The antibody Fv discussed here covered the N-terminal strand of a thioesterase family protein from Erysipelotrichaceae, along with the end of a helix, the loop after it and parts of neighbouring strands. All structures and binding outcomes below are computational predictions, not experimental measurements.

Target sequence: MELYSVIYRTVEAENLAMVMKSGDLPVLATPQMIAWMEEASCKIAQTKEGYNTVGISMNVSHDAPSPLHARIRIVSHLLEVQGKIYTFEVSAYCGDTCIGKGVHKRAAVNRERFMAKLN

Starting Fv: VH: EVQLVESGAEVVKPGASVKMSCKASGYTFTDYWMHWIKQTPGQGLEWIGAIKPGDGIFSYTQKFKVKATLTSDKSSSTAYMQLSSLTSEDSAVYFCARLFESDKNTGDYWGQGTSVTVSS VL: DIVMTQSPASLTVSLGQRATISCRASKSVIHLDENYLHWYQQRPGQPPKLLIYLASKLASGVPARFNGSGSGTDFTLNIHPVEEEDAATYYCQHAHIRDYTFGSGTKLEIK

Structure prediction before any mutation:
């Protein structure tokens, strides 16, 4: 079974490394690319009522810069669900160029129990 | 009140492609997965894949990953399936369905089926 | 991928008697303490219809003479008492996230 999520995002001023304070240049911020990869993964992280997934790791490379107004295609591919652990292959593209890729993991948690631990 | 209406029967030649439709009404089209299921005499039901309209989310079995392409049009509340490089093994009835989703605790709804006959 | 095996392939049952249909999964269908196993009924000339969800819960409008049981890998659909309208093919299905697989089907005939 192949389960994919594909989303498109355009690099806007608020997504630039210099604006997000993750670097000094007007290029797509690495943490912003990572946030989009997590967003795409969330769309295919199905659980059951009363449960949500939370991110537990993100291991990616950011392999090419992207300028303001670049159109970015983000792909998440659910590789495995083992117990409550979901493993995704994540990648991002500008045109035909892969600008970053890696592996993301999420855990299914009971919402009420998880949030109760914060109080 | 939920209805899924599929396009009419198709008779096609080997090597051709066919694109069938599934028009949905009576619910919010973008809130639910649309599934496609193949049924052949003697082989029963075979899940092909699913798409969640407008979200760019999709799934296929490995067997159908190359054979089938699922798309949707939010403005017309219509899901589509294209089958490529047709052979006699693709002759079947194809259902669209909105299946049970445990996080929404809902029933199921099926189209009437689209018959595809591949003949030389 | 998961394999869903049903037995028998067909059975004939007299009105008012019990029909028993088995479904075996090649691996556990449990995720987060729920059994993602469903049963469908398909009458001749009709699309399938959900009968039982999550192993044992009756779908809306399904009469109580249908009963699903089992957990993990082994599941049973019971129909008692069998009525004429129950003549159909019955499918089990595992349906969760990456595994959407129907069983081979069981044809029920009434004599």
């Amino acid at each position: 079974m192949e389960l994919y999520s594909v989303i498109y995002r355009t690099v806007e001023a608020e997504n630039l490394a210099m604006v997000m304070k993750s670097g000094d240049l007007p290029v797509l911020a690495t943490p912003q690319m990572i946030a989009w990869m997590e967003e795409a993964s969330c769309k295919i992280a199905q659980t059951k009522e009363g449960y949500n997934t939370v991110g537990i790791s993100m291991n990616v490379s950011h392999d090419a810069p992207s300028p303001l107004h670049a159109r970015i295609r983000i792909v998440s591919h659910l590789l495995e669900v083992q117990g409550k652990i979901y493993t995704f292959e994540v990648s991002a593209y500008c045109g035909d160029t892969c600008i970053g890729k890696g592996v993301h993991k999420r855990a299914a948690v009971n919402r009420e129990r998880f949030m109760a631990k914060l109080n | 009140e939920v209805q899924l209406v599929e396009s009419g029967a198709e008779v096609v030649k080997p090597g051709a492609s066919v694109k069938m439709s599934c028009k949905a009404s009576g619910y919010t089209f973008t809130d639910y997965w649309m599934h496609w299921i193949k049924q052949t005499p003697g082989q029963g039901l075979e899940w092909i894949g699913a798409i969640k309209p407008g979200d760019g989310i999709f799934s296929y079995t490995q067997k159908f990953k190359v054979k089938a392409t699922l798309t949707s049009d939010k403005s017309s509340s219509t899901a589509y399936m294209q089958l490529s490089s047709l052979t006699s093994e693709d002759s079947a009835v194809y259902f669209c369905a909105r299946l049970f989703e445990s996080d929404k605790n809902t029933g199921d709804y099926w189209g009437q089926g689209t018959s595809v006959t591949v003949s030389s | 991928d998961i394999v869903m095996t049903q037995s028998p392939a067909s059975l004939t049952v007299s009105l008012g008697q019990r029909a028993t249909i088995s479904c075996r999964a090649s691996k556990s269908v449990i995720h987060l303490d729920e059994n993602y196993l469903h049963w469908y009924q398909q009458r001749p000339g009709q699309p399938p219809k959900l009968l039982i969800y999550l192993a044992s819960k009756l779908a809306s409008g399904v009469p109580a003479r249908f009963n699903g049981s089992g957990s993990g890998t082994d599941f049973t659909l019971n129909i008692h008492p069998v009525e004429e309208e129950d003549a159909a093919t019955y499918y089990c299905q595992h349906a969760h996230i990456r595994d959407y697989t129907f069983g081979s089907g069981t044809k029920l005939e009434i004599k």

Numbering runs sequentially along each chain. Antibody residues are marked HC (heavy chain) or LC (light chain), and unmarked residues belong to the target.

At the start, HC Gly56, HC Phe58 and HC Tyr60 formed backbone hydrogen bonds with Val6, Tyr4 and Glu2, like adjacent strands of a sheet. CDR-L1 and CDR-H3 met at Lys48, while CDR-L3 lay against Met1, Leu78 and Val81. Each mutant was compared with the template, meaning the best design up to that point.

HC G56F + HC S59V + LC L32D + LC I97T ranked far lower than the starting design. The mutant could not be placed reliably on the target, so only the old contacts offered clues. LC Leu32 had rested against Lys48, Tyr51 and Ala108, and LC Ile97 against Leu78, Val81 and Tyr86. Making both polar may have cost hydrophobic contact, though the two CDR-H2 mutations along the paired strand could also have contributed.

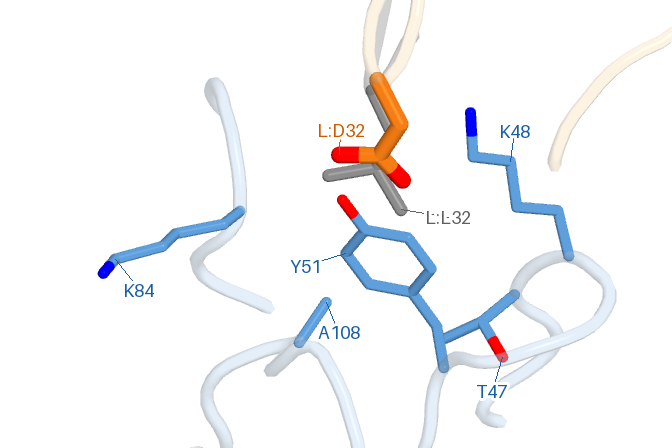
LC L32D overlaid on the template's pose near Lys48, Tyr51 and Ala108, with the old side chain gray, the new one orange and target residues blue. Only one of the repeated predictions is pictured each time, with dashes for its possible hydrogen bonds; the text counts only contacts that most of the models share.

With HC G56Y + LC H96F + LC I97P, predicted affinity rose. HC Tyr56 kept the backbone bond to Val6 and added side-chain contact with Val6 and Tyr8, which glycine could not offer. LC Phe96 reached Val81, where the histidine had made no lasting contact, and LC Pro97 traded the isoleucine's hydrophobic partners for Gln46. Elsewhere, LC His31 gained a hydrogen bond to Tyr86 and HC Lys65 a salt bridge with Glu2, while LC Arg98 left Leu78 and Leu79. No single mutation could be credited, and all three entered the template.

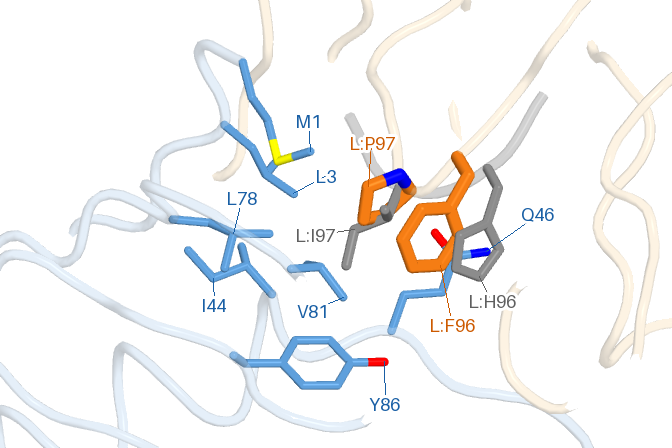
LC I97P and LC H96F with Gln46, Leu78, Val81 and Tyr86.

The predicted effect of HC I57L + LC L32V + LC R98Y was strongly negative, and no dependable binding mode emerged. In the template, HC Ile57 touched Ser5 and Lys43, LC Leu32 sat among Thr47, Lys48, Tyr51 and Ala108, and LC Arg98 hydrogen-bonded to Gln46. The first two swaps look conservative, but they move a branch point, which can matter in a close fit. Tyrosine's rigid ring was an equally possible culprit.

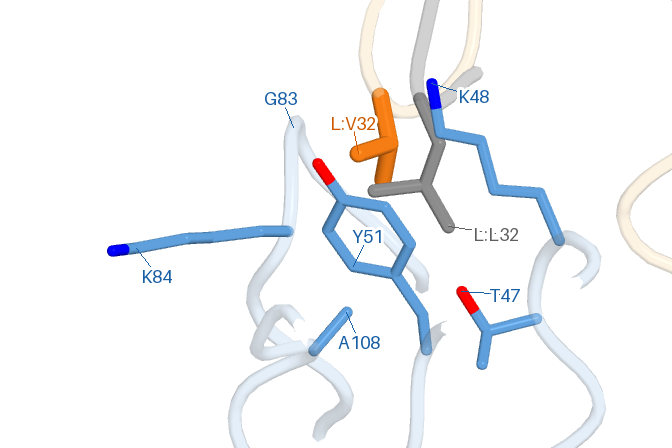
LC L32V with Thr47, Lys48, Tyr51 and Ala108.

HC S59A + LC R98L was expected to help. HC Ala59 gave up the serine's hydrogen bond to the Glu2 backbone and contacted Met1 as well as Leu3. LC Leu98 lost the bond to Gln46 but settled against Leu3, Leu78, Glu80 and Val81. HC Trp47 and LC Tyr100 also picked up Met1, although the HC Lys65 salt bridge disappeared. This largely greasy patch probably suited nonpolar side chains better than polar ones. Both mutations were carried forward.

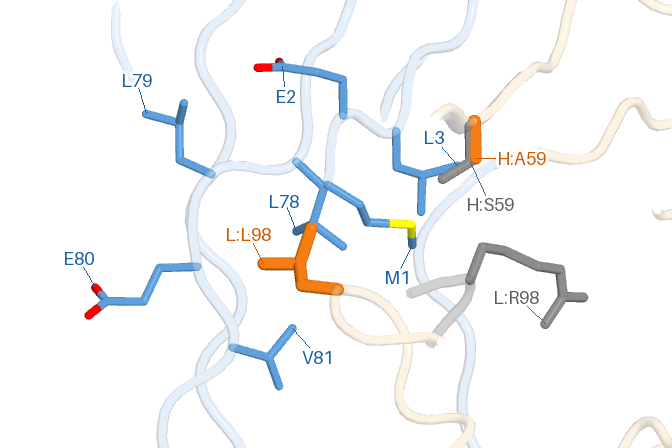
LC R98L and HC S59A near Met1, Leu3, Leu78 and Val81, with the earlier binder overlaid on the mutant's pose.

Predicted affinity fell sharply for HC Y56G + HC A59S + LC L98P. The Fv shifted on the target: HC Gly56 no longer held Val6 or Tyr8, HC Ser59 bonded to Tyr4 instead of touching Met1 and Leu3, and LC Pro98 moved over to His77 and Leu79. Removing several hydrophobic contacts together may have let the paired strands slip out of register.

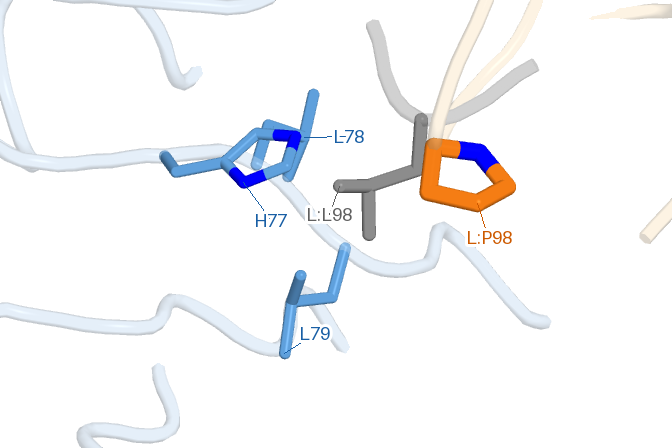
LC L98P with His77, Leu78 and Leu79, the template overlaid on the mutant's pose.

HC D103Q + LC D99M + LC Y100S left predicted binding about the same, and the template stayed. HC Gln103 kept the aspartate's contact with Lys48 and added hydrogen bonds to the backbone of Lys48 and Tyr51. LC Met99 only grazed the N-terminus, while LC Ser100 lost the tyrosine's contact with Met1. Gains and losses may have cancelled, or these positions may simply have mattered little.

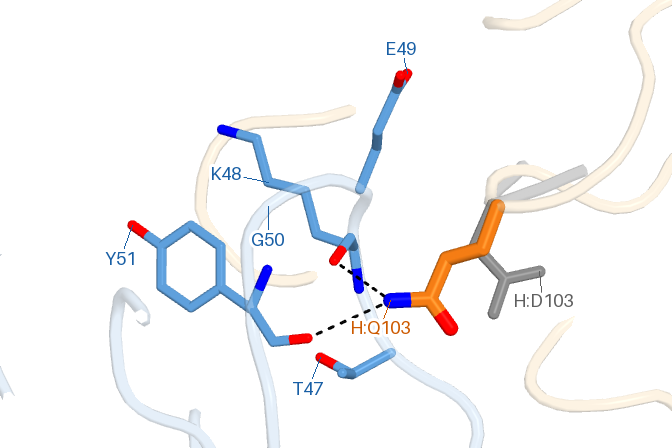
HC D103Q beside Lys48, Glu49 and Tyr51.

HC Y56G + HC D103F was predicted to diminish binding greatly. HC Phe103 spread across Thr47, Lys48 and Glu49, but HC Gly56 merely brushed Ser5 and Val6, without the backbone bond or the Tyr8 contact. Glycine had made that bond in the starting design, so it was capable of it, but its flexibility and missing side chain plausibly left this end of the strand less secure.

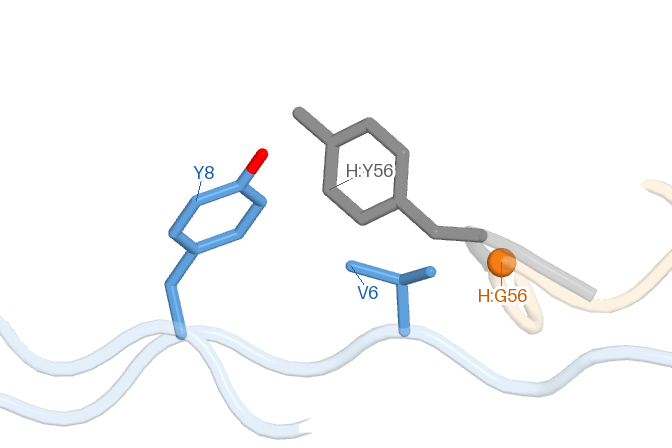
HC Y56G next to Val6 and Tyr8.

For HC Y56W + LC L32N + LC D99N, the predicted effect was again heavily negative, with no trustworthy placement of the Fv. LC Asp99 had hardly touched the target, making the other two mutations likelier causes. Tryptophan may have been too bulky beside Val6 and Tyr8. Asparagine put a polar amide where LC Leu32 had lain against Tyr51, Ala108 and the side chains of Lys48 and Lys84, whose long stems are hydrocarbon.

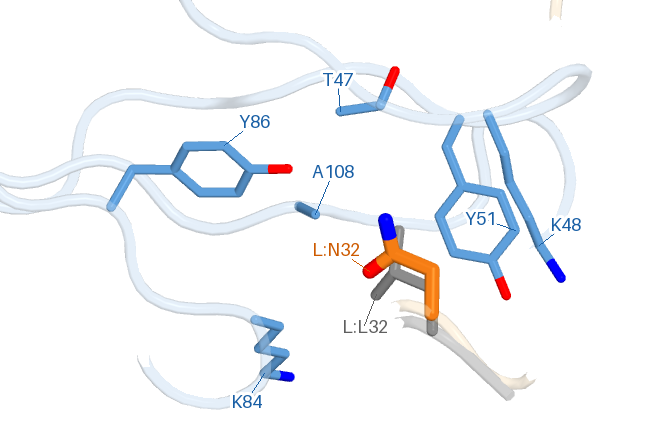
LC L32N overlaid on the template's pose among Lys48, Tyr51, Lys84 and Ala108.

LC H31N + LC P97I ranked much lower. LC His31 had hydrogen-bonded to the Gly83 backbone and to Tyr86, and had also leaned on Tyr86; the asparagine kept none of this. Isoleucine at LC 97 touched Gln46 in place of the proline's Val81 contact, without recovering its original hydrophobic partners. LC Leu32 also slid from Tyr51 toward Thr47, suggesting that the histidine helped position CDR-L1.

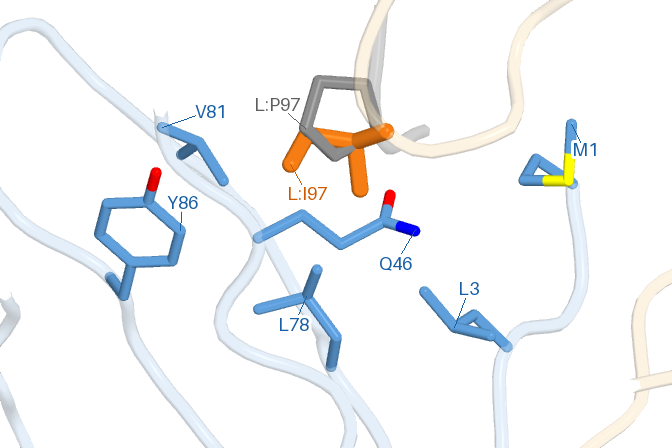
LC P97I with Gln46, Leu78, Val81 and Tyr86.

HC Y56L + HC I57F + LC F96L was expected to hurt badly, which the contacts did little to explain. HC Leu56 retained the tyrosine's partners, HC Phe57 added Ile44 to Ser5 and Lys43, and LC Leu96 reached Gln46, whereas LC Phe96 had no stable partner in this template. HC Asp103 did lose Lys48. Crowding by the ring at HC 57 was one possibility.

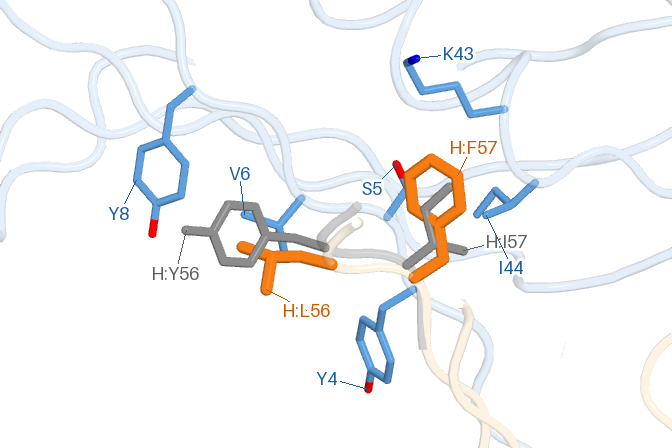
HC Y56L and HC I57F with Ser5, Val6, Tyr8, Lys43 and Ile44.

Predicted affinity dropped steeply with HC Y56H + HC I57F + HC A59K + LC F96M, and the model could not settle on a complex. Three of these mutations lay along the paired strand. A long, charged lysine seemed a poor replacement for the alanine beside Met1 and Leu3, but its effect could not be separated from the rest.

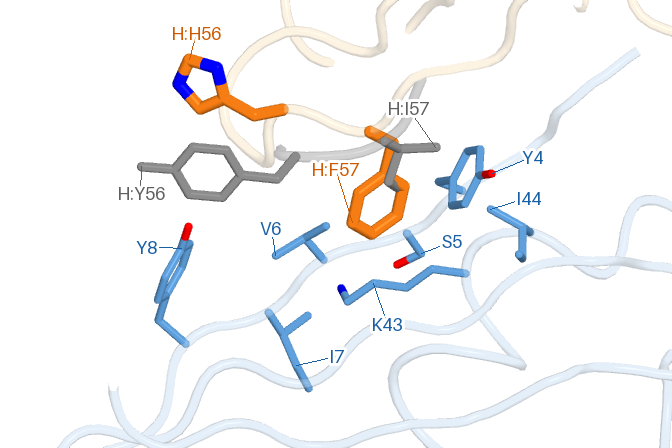
HC I57F and HC Y56H overlaid on the template's pose near Ser5, Val6, Tyr8, Lys43 and Ile44.

HC Y56F + LC H31S + LC Y100F ranked lower. Both phenylalanines preserved the tyrosines' contacts, HC Phe56 with Val6 and Tyr8 and LC Phe100 with Met1. LC Ser31, however, lost Gly83 and Tyr86, and LC Leu32 again exchanged Tyr51 for Thr47. The resemblance to the LC H31N mutant pointed toward the missing histidine more than the missing hydroxyls.

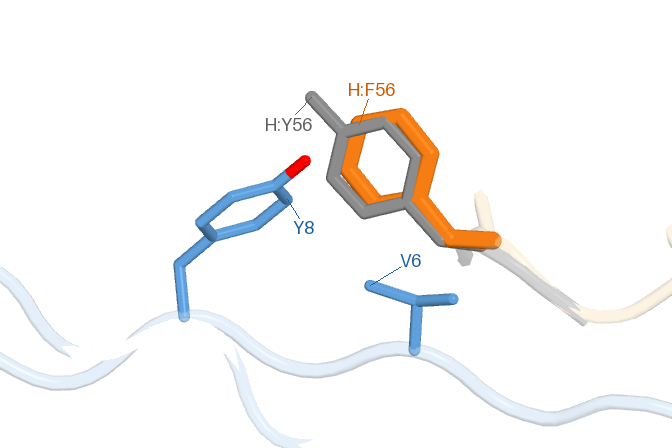
HC Y56F alongside Val6 and Tyr8.

HC I57M + LC L32Y was predicted to diminish binding severely. HC Met57 added a contact with Ile44. LC Tyr32 kept most of the leucine's contacts and formed a hydrogen bond to Tyr86, but LC His31 lost both its bond and its packing with that same residue. The larger ring may have displaced its neighbour, a reminder that a new hydrogen bond can come at the price of an existing one.

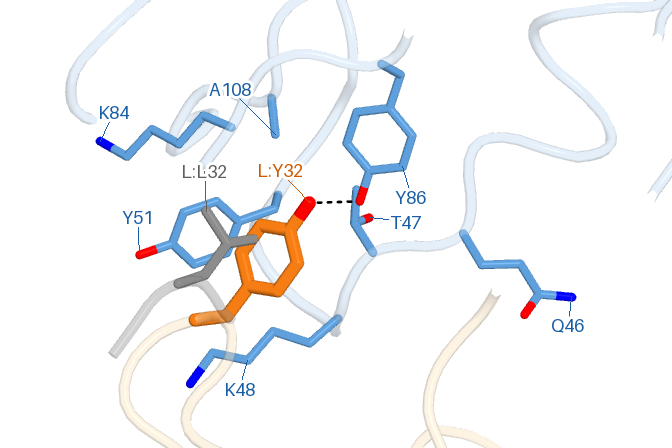
LC L32Y with Lys48, Tyr51, Tyr86 and Ala108.

With HC I57A + HC D103F + LC E34D + LC D99S, predicted affinity rose substantially. HC Ala57 only skimmed Tyr4, Ser5 and Ile44, and nearby HC Asp55 formed a salt bridge with Lys43, formerly a partner of the isoleucine. The smaller side chain may have made room for it. LC Asp34 formed a salt bridge with Lys48, which the longer glutamate had scarcely touched, and HC Phe103 lay against Lys48 and Glu49. HC Trp33 gained a hydrogen bond to Gln46, while LC Ser99 stayed peripheral.

All four mutations joined the template, with their individual shares unresolved. The presence of HC D103F here also suggested that HC Y56G had been the main liability when those two were paired.

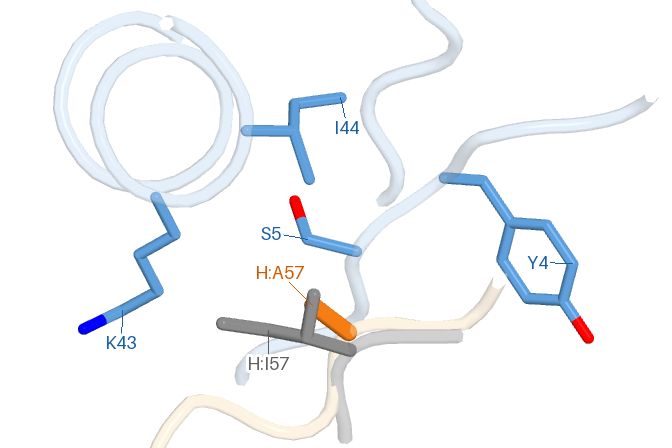
HC I57A with Tyr4, Ser5, Lys43 and Ile44.

The predicted effect of HC A57S + LC Y36E + LC Y100W was strongly negative. HC Ser57 gained a hydrogen bond to Ser5, and LC Trp100 still touched Met1. LC Glu36 lost the tyrosine's faint contact with Thr47 and Lys48, and the bond from HC Trp33 to Gln46 vanished. These modest changes did not readily explain so large a drop; altered packing within the Fv may have played a part.

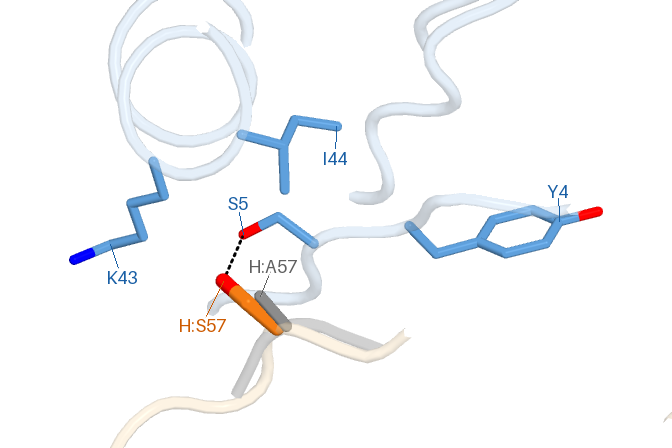
HC A57S near Ser5, Lys43 and Ile44.

The best design overall therefore carried HC G56Y + HC I57A + HC S59A + HC D103F + LC E34D + LC H96F + LC I97P + LC R98L + LC D99S. It ranked far higher than the start, with a confidently modelled interface.

Final Fv: VH: EVQLVESGAEVVKPGASVKMSCKASGYTFTDYWMHWIKQTPGQGLEWIGAIKPGDYAFAYTQKFKVKATLTSDKSSSTAYMQLSSLTSEDSAVYFCARLFESFKNTGDYWGQGTSVTVSS VL: DIVMTQSPASLTVSLGQRATISCRASKSVIHLDDNYLHWYQQRPGQPPKLLIYLASKLASGVPARFNGSGSGTDFTLNIHPVEEEDAATYYCQHAFPLSYTFGSGTKLEIK

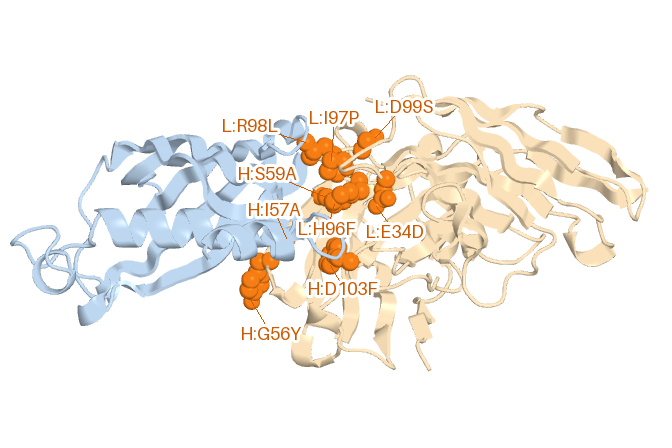
The whole final complex, with the target pale blue, the binder pale orange and side chains that differ from the start as orange spheres.

For this target, the predictions favored backbone pairing of HC 56, 58 and 60 with Val6, Tyr4 and Glu2, with tyrosine at HC 56 and small, nonpolar alanines at HC 57 and 59. They favored leucine at LC 98 for the Leu3, Leu78 and Val81 patch, next to LC Phe96 and LC Pro97. In CDR-L1, they favored keeping LC His31 against Tyr86 and LC Leu32 between Tyr51 and Ala108. The target's lysines were best met by aspartates, HC Asp55 for Lys43 and LC Asp34 for Lys48, with HC Phe103 alongside the latter.

The changes to avoid, judging from combined mutations, were a return to glycine at HC 56, bulky residues at HC 57, proline at LC 98, and the replacements tried at LC 31 and LC 32. Extra contacts alone were a poor guide to predicted affinity, especially when they came with the loss of a neighbour's.